Designing a nanobody against S-adenosylmethionine decarboxylase proenzyme

The surface this nanobody covers centres on a helix where leucines lie among acidic and polar side chains, and continues through a short loop into a strand bearing a lysine. It belongs to the S-adenosylmethionine decarboxylase proenzyme from Kyanoviridae. All structures and changes in binding described here are predictions, not measurements.

Target sequence: MGKHYLLDLYGCEFEVLDNLEFLLQLLVDSALLCGATILNKCYHKFEPQGVTIILLLAESHISIHTVPEKGEAYVDVYTCSIVDPEISCLKIIDEIKPSRHNLRLFDR

Starting nanobody: QVQLVESGGGLVQAGGSLRLSCAASGFTLSRYSAAWYRQAPGKEREWVAAILNTGSLAKYADSVKGRFTISRDNAKNTVYLQMNSLKPEDTAVYYCYVGGLDEYWGQGTQVTVSA

Predicted complex (target, then binder):
């Protein structure tokens, strides 16, 4: 019943991928735009670089892990009930502006 | 003290209109995206509409699209939900939500739409 989107981002700017506040607001905005209910947030800014964010949703989760030194980020969007989680993925792509991405969908 | 306060709910006949307000105090609303949720008796809370902190983009649940409009007035530190063409199915407690690094919920305002 659930859908799991795996979004891999490449060729991203270091400063974008190392910016906790920007990424957290982006994930919150993405969740709100696709109709999710946010229950909790967990995040960490790593030394010397890197950001991990997990949003717990009533419908499941959205997460991002960044590797700023490689220009890479890895996003999970899993939901049982969100009408269109692809909207979240498209918003993330538009705001992070990778040079290329890979998006895979799995039914679960 | 930091809080969100909803107002503007009430009883209205089907086909009528109401405007809900969500006023923020103790923090600057323009830094946050906002959303409205509603919860009918015996049902789970459902998302109704959301608007970005900039006001540049708003999205709506299919059940309210074309009838409801979310907006914000950052000078008044307030978010609105204009509800037109109300139906009995819109009867619920409506909650305002603001999200970002911090998050806040209002206490809710009752909307009742009579047939």
């Amino acid at each position: 019943m659930g859908k799991h989107y795996l979004l891999d981002l490449y060729g991203c700017e270091f400063e974008v991928l190392d910016n906790l506040e920007f990424l957290l607001q982006l994930l919150v905005d993405s969740a709100l735009l696709c109709g999710a209910t946010i229950l909790n947030k967990c995040y960490h800014k790593f030394e010397p670089q890197g950001v991990t964010i997990i949003l717990l949703l009533a419908e499941s989760h959205i997460s991002i892990h960044t590797v700023p030194e490689k220009g890479e980020a890895y996003v999970d969007v899993y939901t049982c009930s969100i009408v269109d989680p692809e909207i979240s993925c498209l918003k993330i792509i538009d705001e992070i502006k990778p040079s290329r991405h890979n998006l895979r969908l799995f039914d679960r | 003290q930091v809080q969100l306060v909803e107002s503007g709910g009430g009883l209205v006949q089907a086909g009528g209109s109401l405007r809900l307000s969500c006023a923020a105090s103790g923090f600057t609303l323009s830094r946050y995206s906002a959303a409205w949720y509603r919860q009918a008796p015996g049902k789970e809370r459902e998302w109704v509409a959301a608007i970005l902190n900039t006001g540049s983009l708003a999205k709506y649940a299919d059940s309210v699209k074309g009838r409801f409009t979310i907006s914000r007035d950052n000078a008044k530190n307030t978010v609105y939900l204009q509800m037109n063409s109300l139906k009995p199915e819109d009867t619920a407690v409506y909650y305002c939500y603001v999200g970002g690094l911090d998050e806040y919920w209002g206490q809710g305002t009752q909307v009742t739409v009579s047939a």

Residues are numbered sequentially along each chain, not by an antibody scheme. At the start, the binder's CDR1 hydrogen-bonds to target Asp29, its CDR2 covers target Leu32 and Leu33, and its framework meets the loop. Its CDR3 reaches from the helix to target Lys41. Each step alters the best design so far, called the parent, and is carried forward only if it ranks better.

Step 1. What do Leu57Val and Tyr97Ile do to the starting nanobody? Predicted affinity falls sharply. In the parent, binder Leu57 in CDR2 rests on target Leu33, and binder Tyr97 in CDR3 on target Leu32. Shorter, beta-branched side chains may fail to reach these leucines, but the variant cannot be placed reliably, so its contacts are unknown.

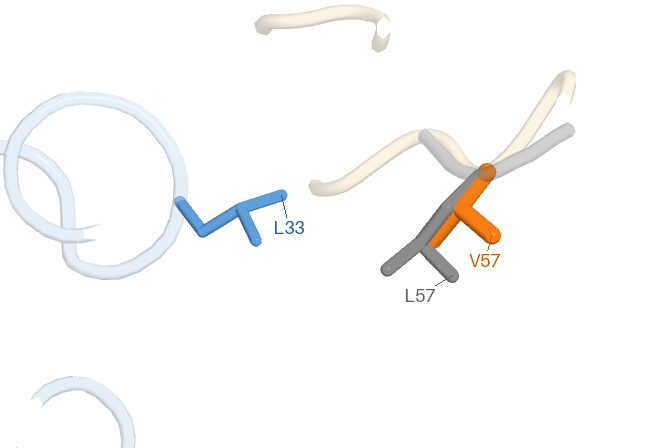
Leu57Val laid onto the parent's pose beside target Leu33, with the old side chain gray, the new one orange and the target blue. Only one of the repeated predictions is pictured each time, with dashes for its possible hydrogen bonds; the text counts only contacts that most of the models share.

Step 2. How does the binder fare with Tyr97Lys and Gly99Ala, both in CDR3? It ranks worse. Lysine leaves target Leu32 and only grazes Ile38, while alanine loses the glycine's backbone hydrogen bond to target Gln25. A charged chain is probably a poor replacement for a ring against leucine, though either substitution could be responsible.

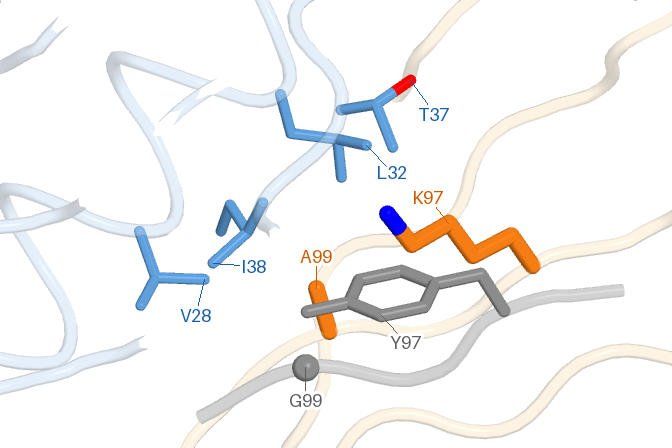
Gly99Ala and Tyr97Lys with target Val28, Leu32, Thr37 and Ile38.

Step 3. What follows from Asn53Gln in CDR2 and Leu101Phe in CDR3? Computed binding goes up, and both are kept. Phenylalanine retains the leucine's contacts with target Glu21, Leu24 and Lys41 and adds Leu20 and Tyr43, suggesting that a broad ring covers this largely nonpolar patch more fully. Glutamine brushes target Gln25, where asparagine has no steady partner, and may also contribute.

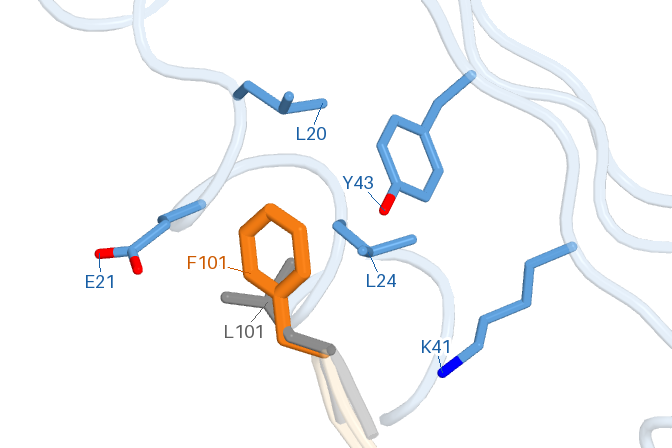
Leu101Phe among target Leu20, Glu21, Leu24, Lys41 and Tyr43.

Step 4. What about Ser33Ala in CDR1 with Glu103Asp in CDR3? The pair brings a predicted gain and joins the parent. Alanine sits against target Asp29 and hydrogen-bonds to it through the backbone, replacing the serine's bond. Aspartate turns the glutamate's faint contact with target Lys41 into a salt bridge, although binder Phe101 loses its backbone bond there. Binder Tyr32, Ala35 and Leu52 gain contacts, perhaps reflecting a closer fit.

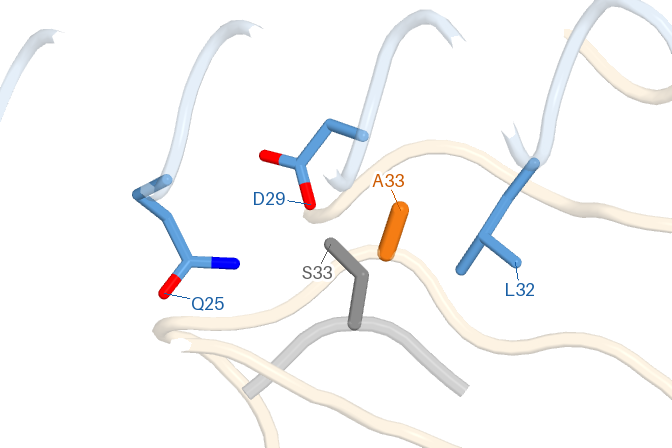
Ser33Ala beside target Gln25, Asp29 and Leu32.

Step 5. What if Ala33Ser and Gln53Asn restore two starting residues? Predicted affinity falls. Binder Gln53 hydrogen-bonds to target Asp29 in this parent, and asparagine, one carbon shorter, apparently cannot reach. Serine bonds to that same aspartate, but binder Tyr32 and Ala35 lose their packing, and binder Arg31 its salt bridge to target Glu21.

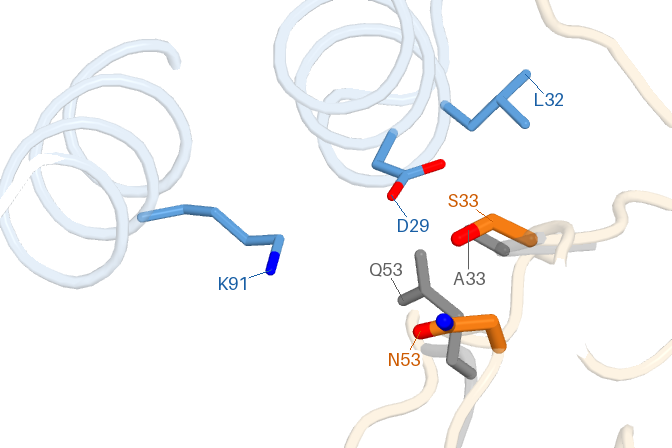
Ala33Ser and Gln53Asn with target Asp29, Leu32 and Lys91.

Step 6. How do Asp102Ser and Asp103Gly in CDR3 compare with the parent? They give a large predicted loss. Binder position 102 only skims target Lys41 before and after, whereas glycine at 103 gives up the salt bridge. Binder Gly99 also loses its bond to target Gln25. Removing negative charge beside the lysine is a plausible cause.

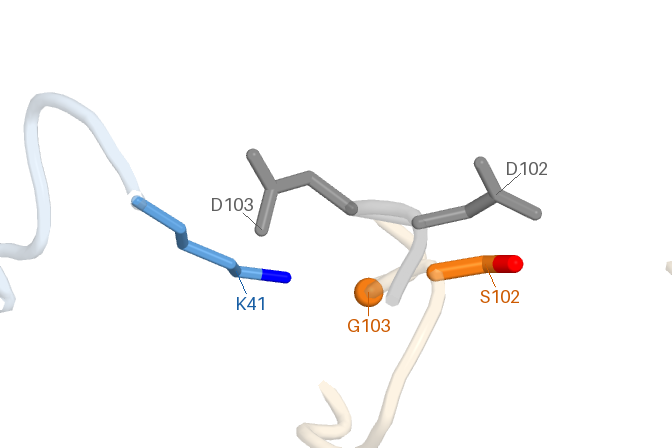
Asp103Gly and Asp102Ser next to target Lys41.

Step 7. What happens when CDR3 takes Gly100His and Asp103Arg? The design ranks far worse. Histidine trades a backbone bond to target Lys41 for contacts with Leu24 and Gln25, while binder Phe101 loses target Leu20 and Leu24. Arginine bonds to the backbone of target Leu39, but replaces the salt bridge with a charge that probably repels the lysine.

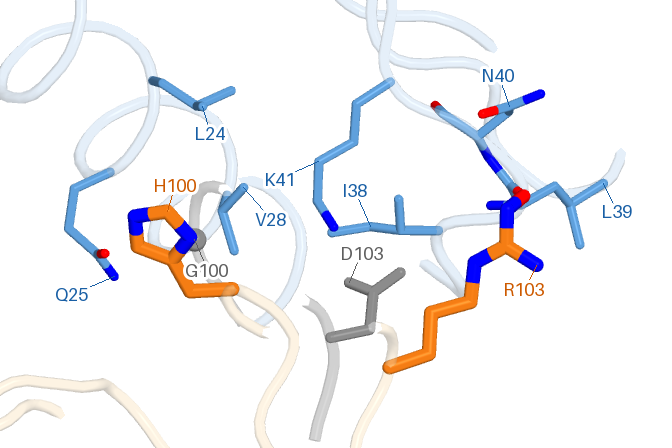
Gly100His and Asp103Arg with target Leu24, Gln25, Leu39 and Lys41.

Step 8. And Gly99His with Asp103Gly? Computed binding goes down steeply. Histidine keeps the backbone bond to target Gln25 and adds packing against Val28, Ile38 and Lys41. However, the salt bridge disappears, as do contacts made by binder Tyr37, Ala50 and Gly100. The added bulk seems not to compensate, and may itself disturb the fit.

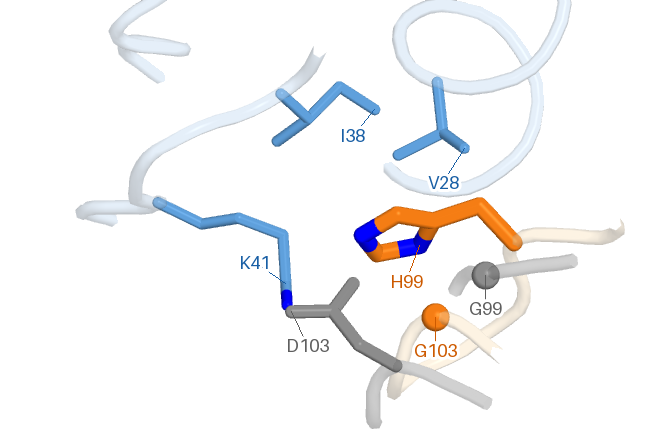
Gly99His and Asp103Gly near target Val28, Ile38 and Lys41.

Step 9. Where do Ala33Ser and the CDR2 substitution Thr54Asp lead? They are predicted to weaken binding. Serine makes only glancing contact with target Asp29 and Leu32, losing the alanine's backbone bond, and binder Ala35 comes off that leucine. Binder position 54 has no steady contact in either form, which points tentatively to the serine.

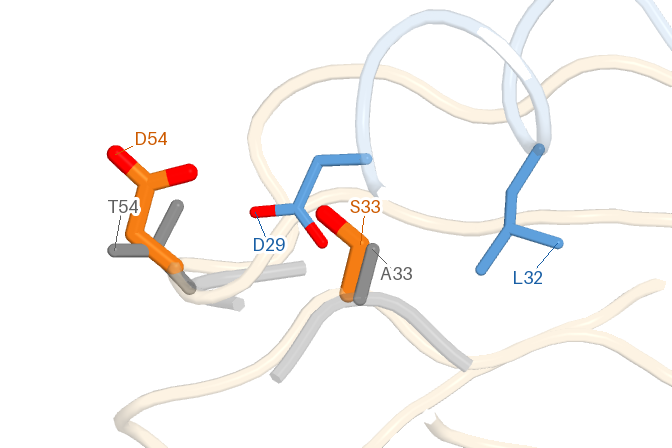
Ala33Ser and Thr54Asp with target Asp29 and Leu32.

Step 10. What is the effect of Ala33Lys with Asp102Tyr? The predicted loss is large, and no trustworthy pose emerges. Lysine could in principle pair with target Asp29, but the alanine already lies against that residue, so there may be no room. The tyrosine replaces an acid lightly touching target Lys41, and its share is unknown.

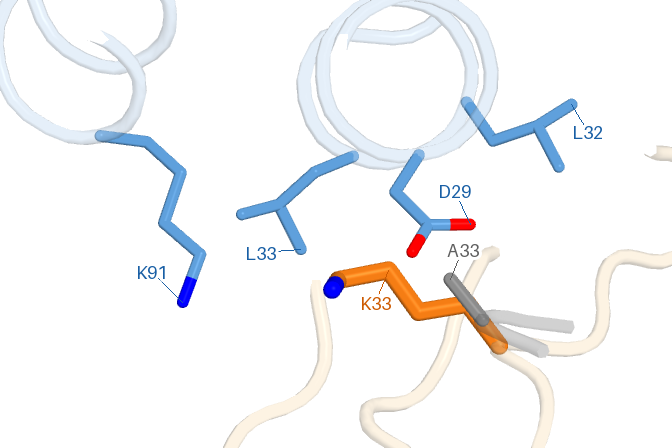
Ala33Lys with target Asp29, Leu32, Leu33 and Lys91.

Step 11. How does the parent respond to Gln53Asn and Gly100Ile? Computed binding goes down. Isoleucine preserves the glycine's backbone bond to target Lys41 and adds packing on Leu24 and Gln25. Asparagine again lacks the glutamine's hydrogen bond to target Asp29, the more visible explanation, though the two effects are not separated.

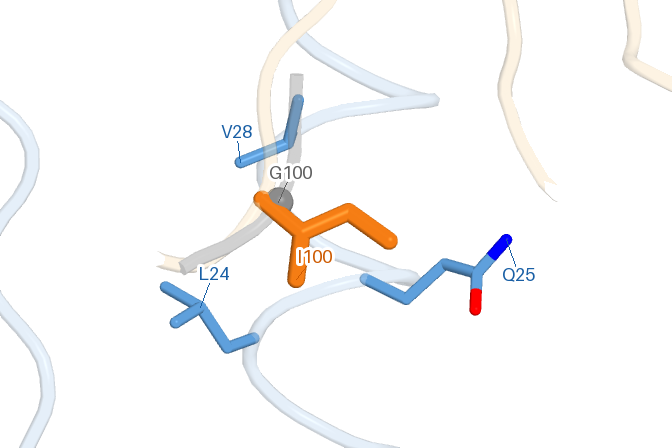
Gly100Ile beside target Leu24, Gln25 and Val28.

Step 12. What comes of Ala34Val in CDR1 with Gly100Asp? Predicted affinity rises, and both pass into the parent. Neither residue at binder position 34 steadily touches the target. Aspartate gives up the glycine's backbone bond to target Lys41 and lies loosely near Leu24, Gln25, Val28 and Lys41, while binder Ala33 loses its backbone bond to target Asp29. These contacts do not explain the gain.

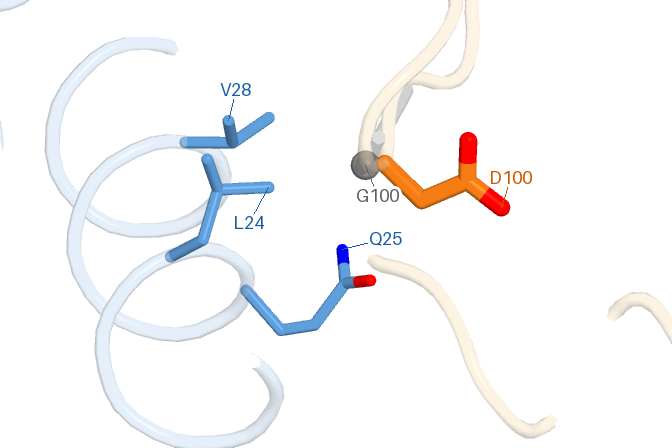
Gly100Asp beside target Leu24, Gln25 and Val28.

Step 13. What if Phe101Ala and Asp103Tyr move the aromatic ring along CDR3? The variant ranks far worse. Alanine makes a backbone bond to target Lys41 but abandons Leu20, Glu21, Leu24 and Tyr43. Tyrosine leans on target Ile38 and Lys41 in place of the salt bridge, apparently too little to offset the two losses.

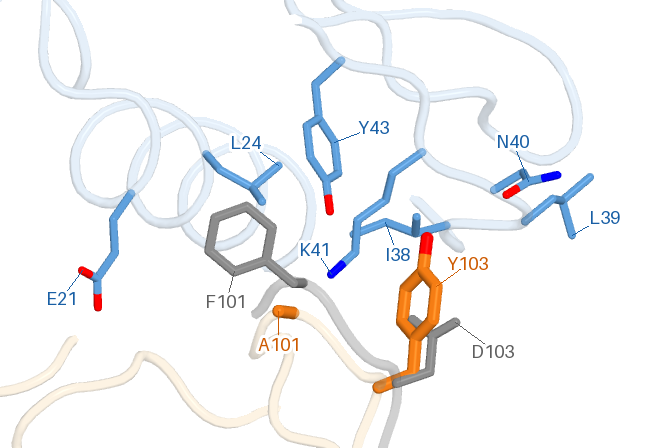
Phe101Ala and Asp103Tyr with target Glu21, Leu24, Ile38, Lys41 and Tyr43.

Step 14. How do Arg31His in CDR1 and Gln53Met turn out? The result is a predicted loss. Histidine swaps a marginal contact with target Glu21 for marginal ones with Gln25 and Asp29. Methionine just reaches target Lys91 and lacks the amide that bonds to Asp29, suggesting that length alone is not enough at binder position 53.

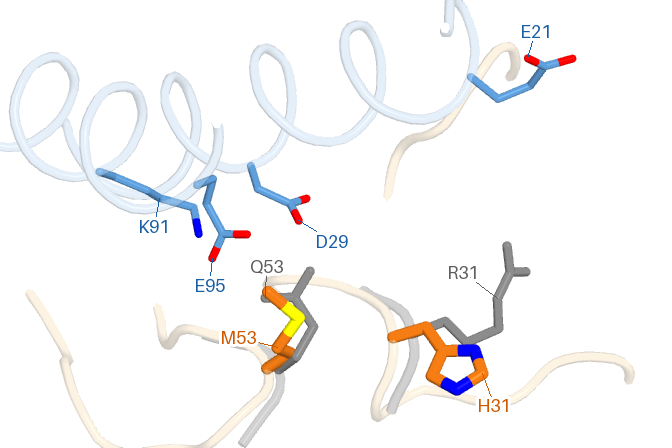
Gln53Met and Arg31His with target Glu21, Asp29, Lys91 and Glu95.

Step 15. What do Ala50Gly and Leu52Met do in CDR2? Predicted affinity stays about level, so the parent stands. Glycine loosens the alanine's contact with target Leu32, and methionine keeps the leucine's contact with target Leu33 but not Lys91. Binder Ala33 regains its backbone bond to target Asp29, which may balance these losses.

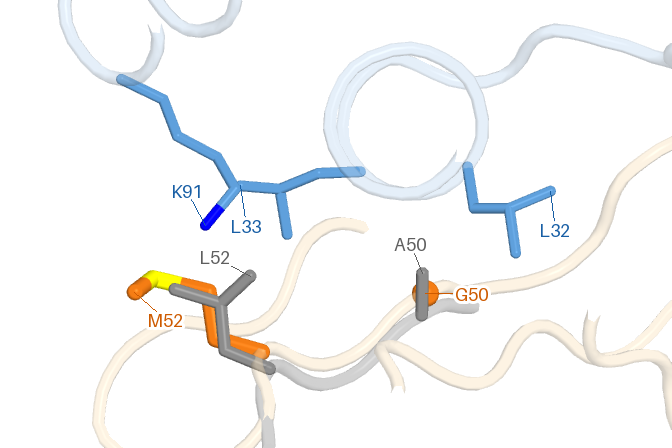
Leu52Met and Ala50Gly near target Leu32, Leu33 and Lys91.

Step 16. How do Ala33Ser and Gln53Asn fare now that the parent carries Val34 and Asp100? They rank worse here too. Serine keeps the packing on target Asp29 and adds a hydrogen bond, while asparagine loses the glutamine's bond. A bond from binder position 33 seems not to stand in for one from 53.

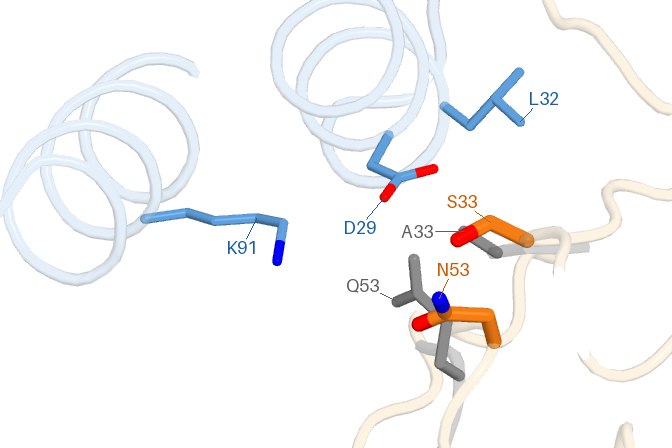
Ala33Ser and Gln53Asn near target Asp29, Leu32 and Lys91.

Step 17. What happens with Leu57Asp and Phe101Ser? Together they are predicted to weaken binding. Aspartate keeps only a trace of the leucine's contact with target Leu33, and serine merely skirts Leu24, Lys41 and Tyr43, giving up the ring's broad coverage. Small polar groups probably suit these greasy patches poorly.

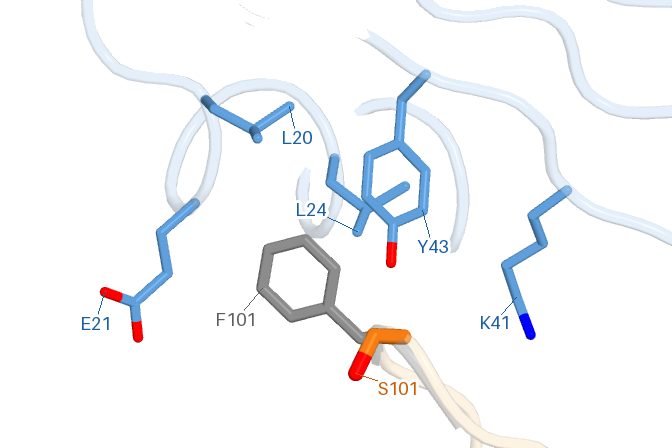
Phe101Ser among target Leu20, Glu21, Leu24, Lys41 and Tyr43.

Step 18. And Arg31Ser with Ala50Val? Computed binding is essentially unchanged, and neither is kept. Serine drops the arginine's faint contact with target Glu21. Valine extends the alanine's packing from target Leu32 to Leu33, but binder Ala33, Leu52 and Lys59 each lose a contact, so the packing may simply be redistributed.

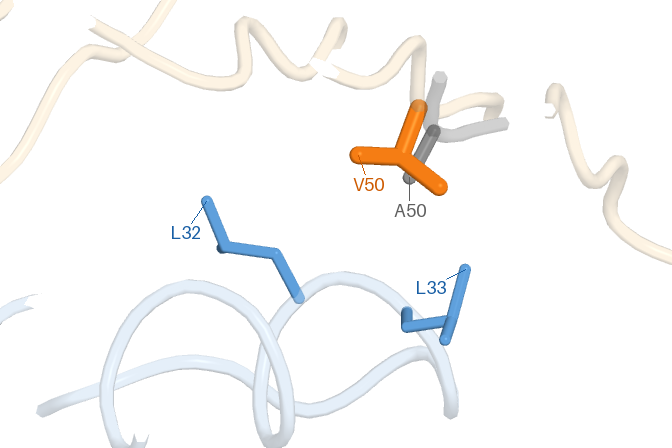
Ala50Val beside target Leu32 and Leu33.

Step 19. What do Arg31His and Ala33Arg do in CDR1? Predicted affinity falls a long way, and the binder has no dependable placement. In the parent, binder Arg31 hardly meets target Glu21, whereas binder Ala33 lies directly against target Asp29. Crowding at position 33 is a reasonable inference, as with lysine.

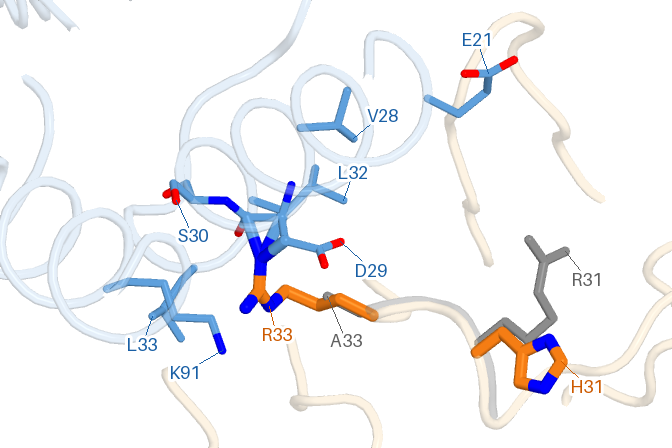
Ala33Arg and Arg31His with target Glu21, Asp29, Leu32 and Leu33.

The best design overall comes from step 12 and ranks far better than the start, with a confidently predicted interface. It carries Ser33Ala, Ala34Val, Asn53Gln, Gly100Asp, Leu101Phe and Glu103Asp.

Final nanobody: QVQLVESGGGLVQAGGSLRLSCAASGFTLSRYAVAWYRQAPGKEREWVAAILQTGSLAKYADSVKGRFTISRDNAKNTVYLQMNSLKPEDTAVYYCYVGDFDDYWGQGTQVTVSA

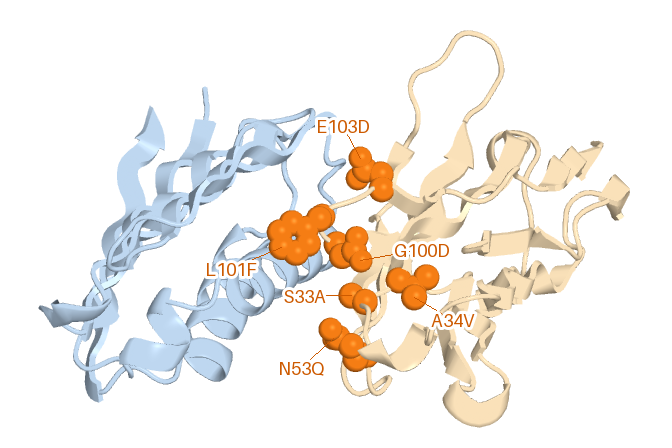
The final complex, with the target pale blue, the binder pale orange and side chains that differ from the start as orange spheres.

What does this target want from a binder? Since the substitutions come in pairs, each preference is an inference. The predictions favor a large hydrophobic ring at binder position 101, covering target Leu20, Glu21, Leu24 and Tyr43, and a short acid at binder position 103, paired with target Lys41. Around target Asp29, they favor the binder's small Ala33 and its Gln53, long and polar enough to hydrogen-bond.

They also favor keeping binder Tyr97 and Leu57 on target Leu32 and Leu33, and binder Gly99 bonded to target Gln25. The binder's framework Tyr37 and Trp47 meet the target's loop but are untested. Binder Val34 and Asp100 help as a pair for unclear reasons, while positions 31, 50 and 52 tolerate some change. The predictions argue against long basic side chains at binder position 33, small ones at 101 and loss of the acid at 103, even when new contacts appear elsewhere.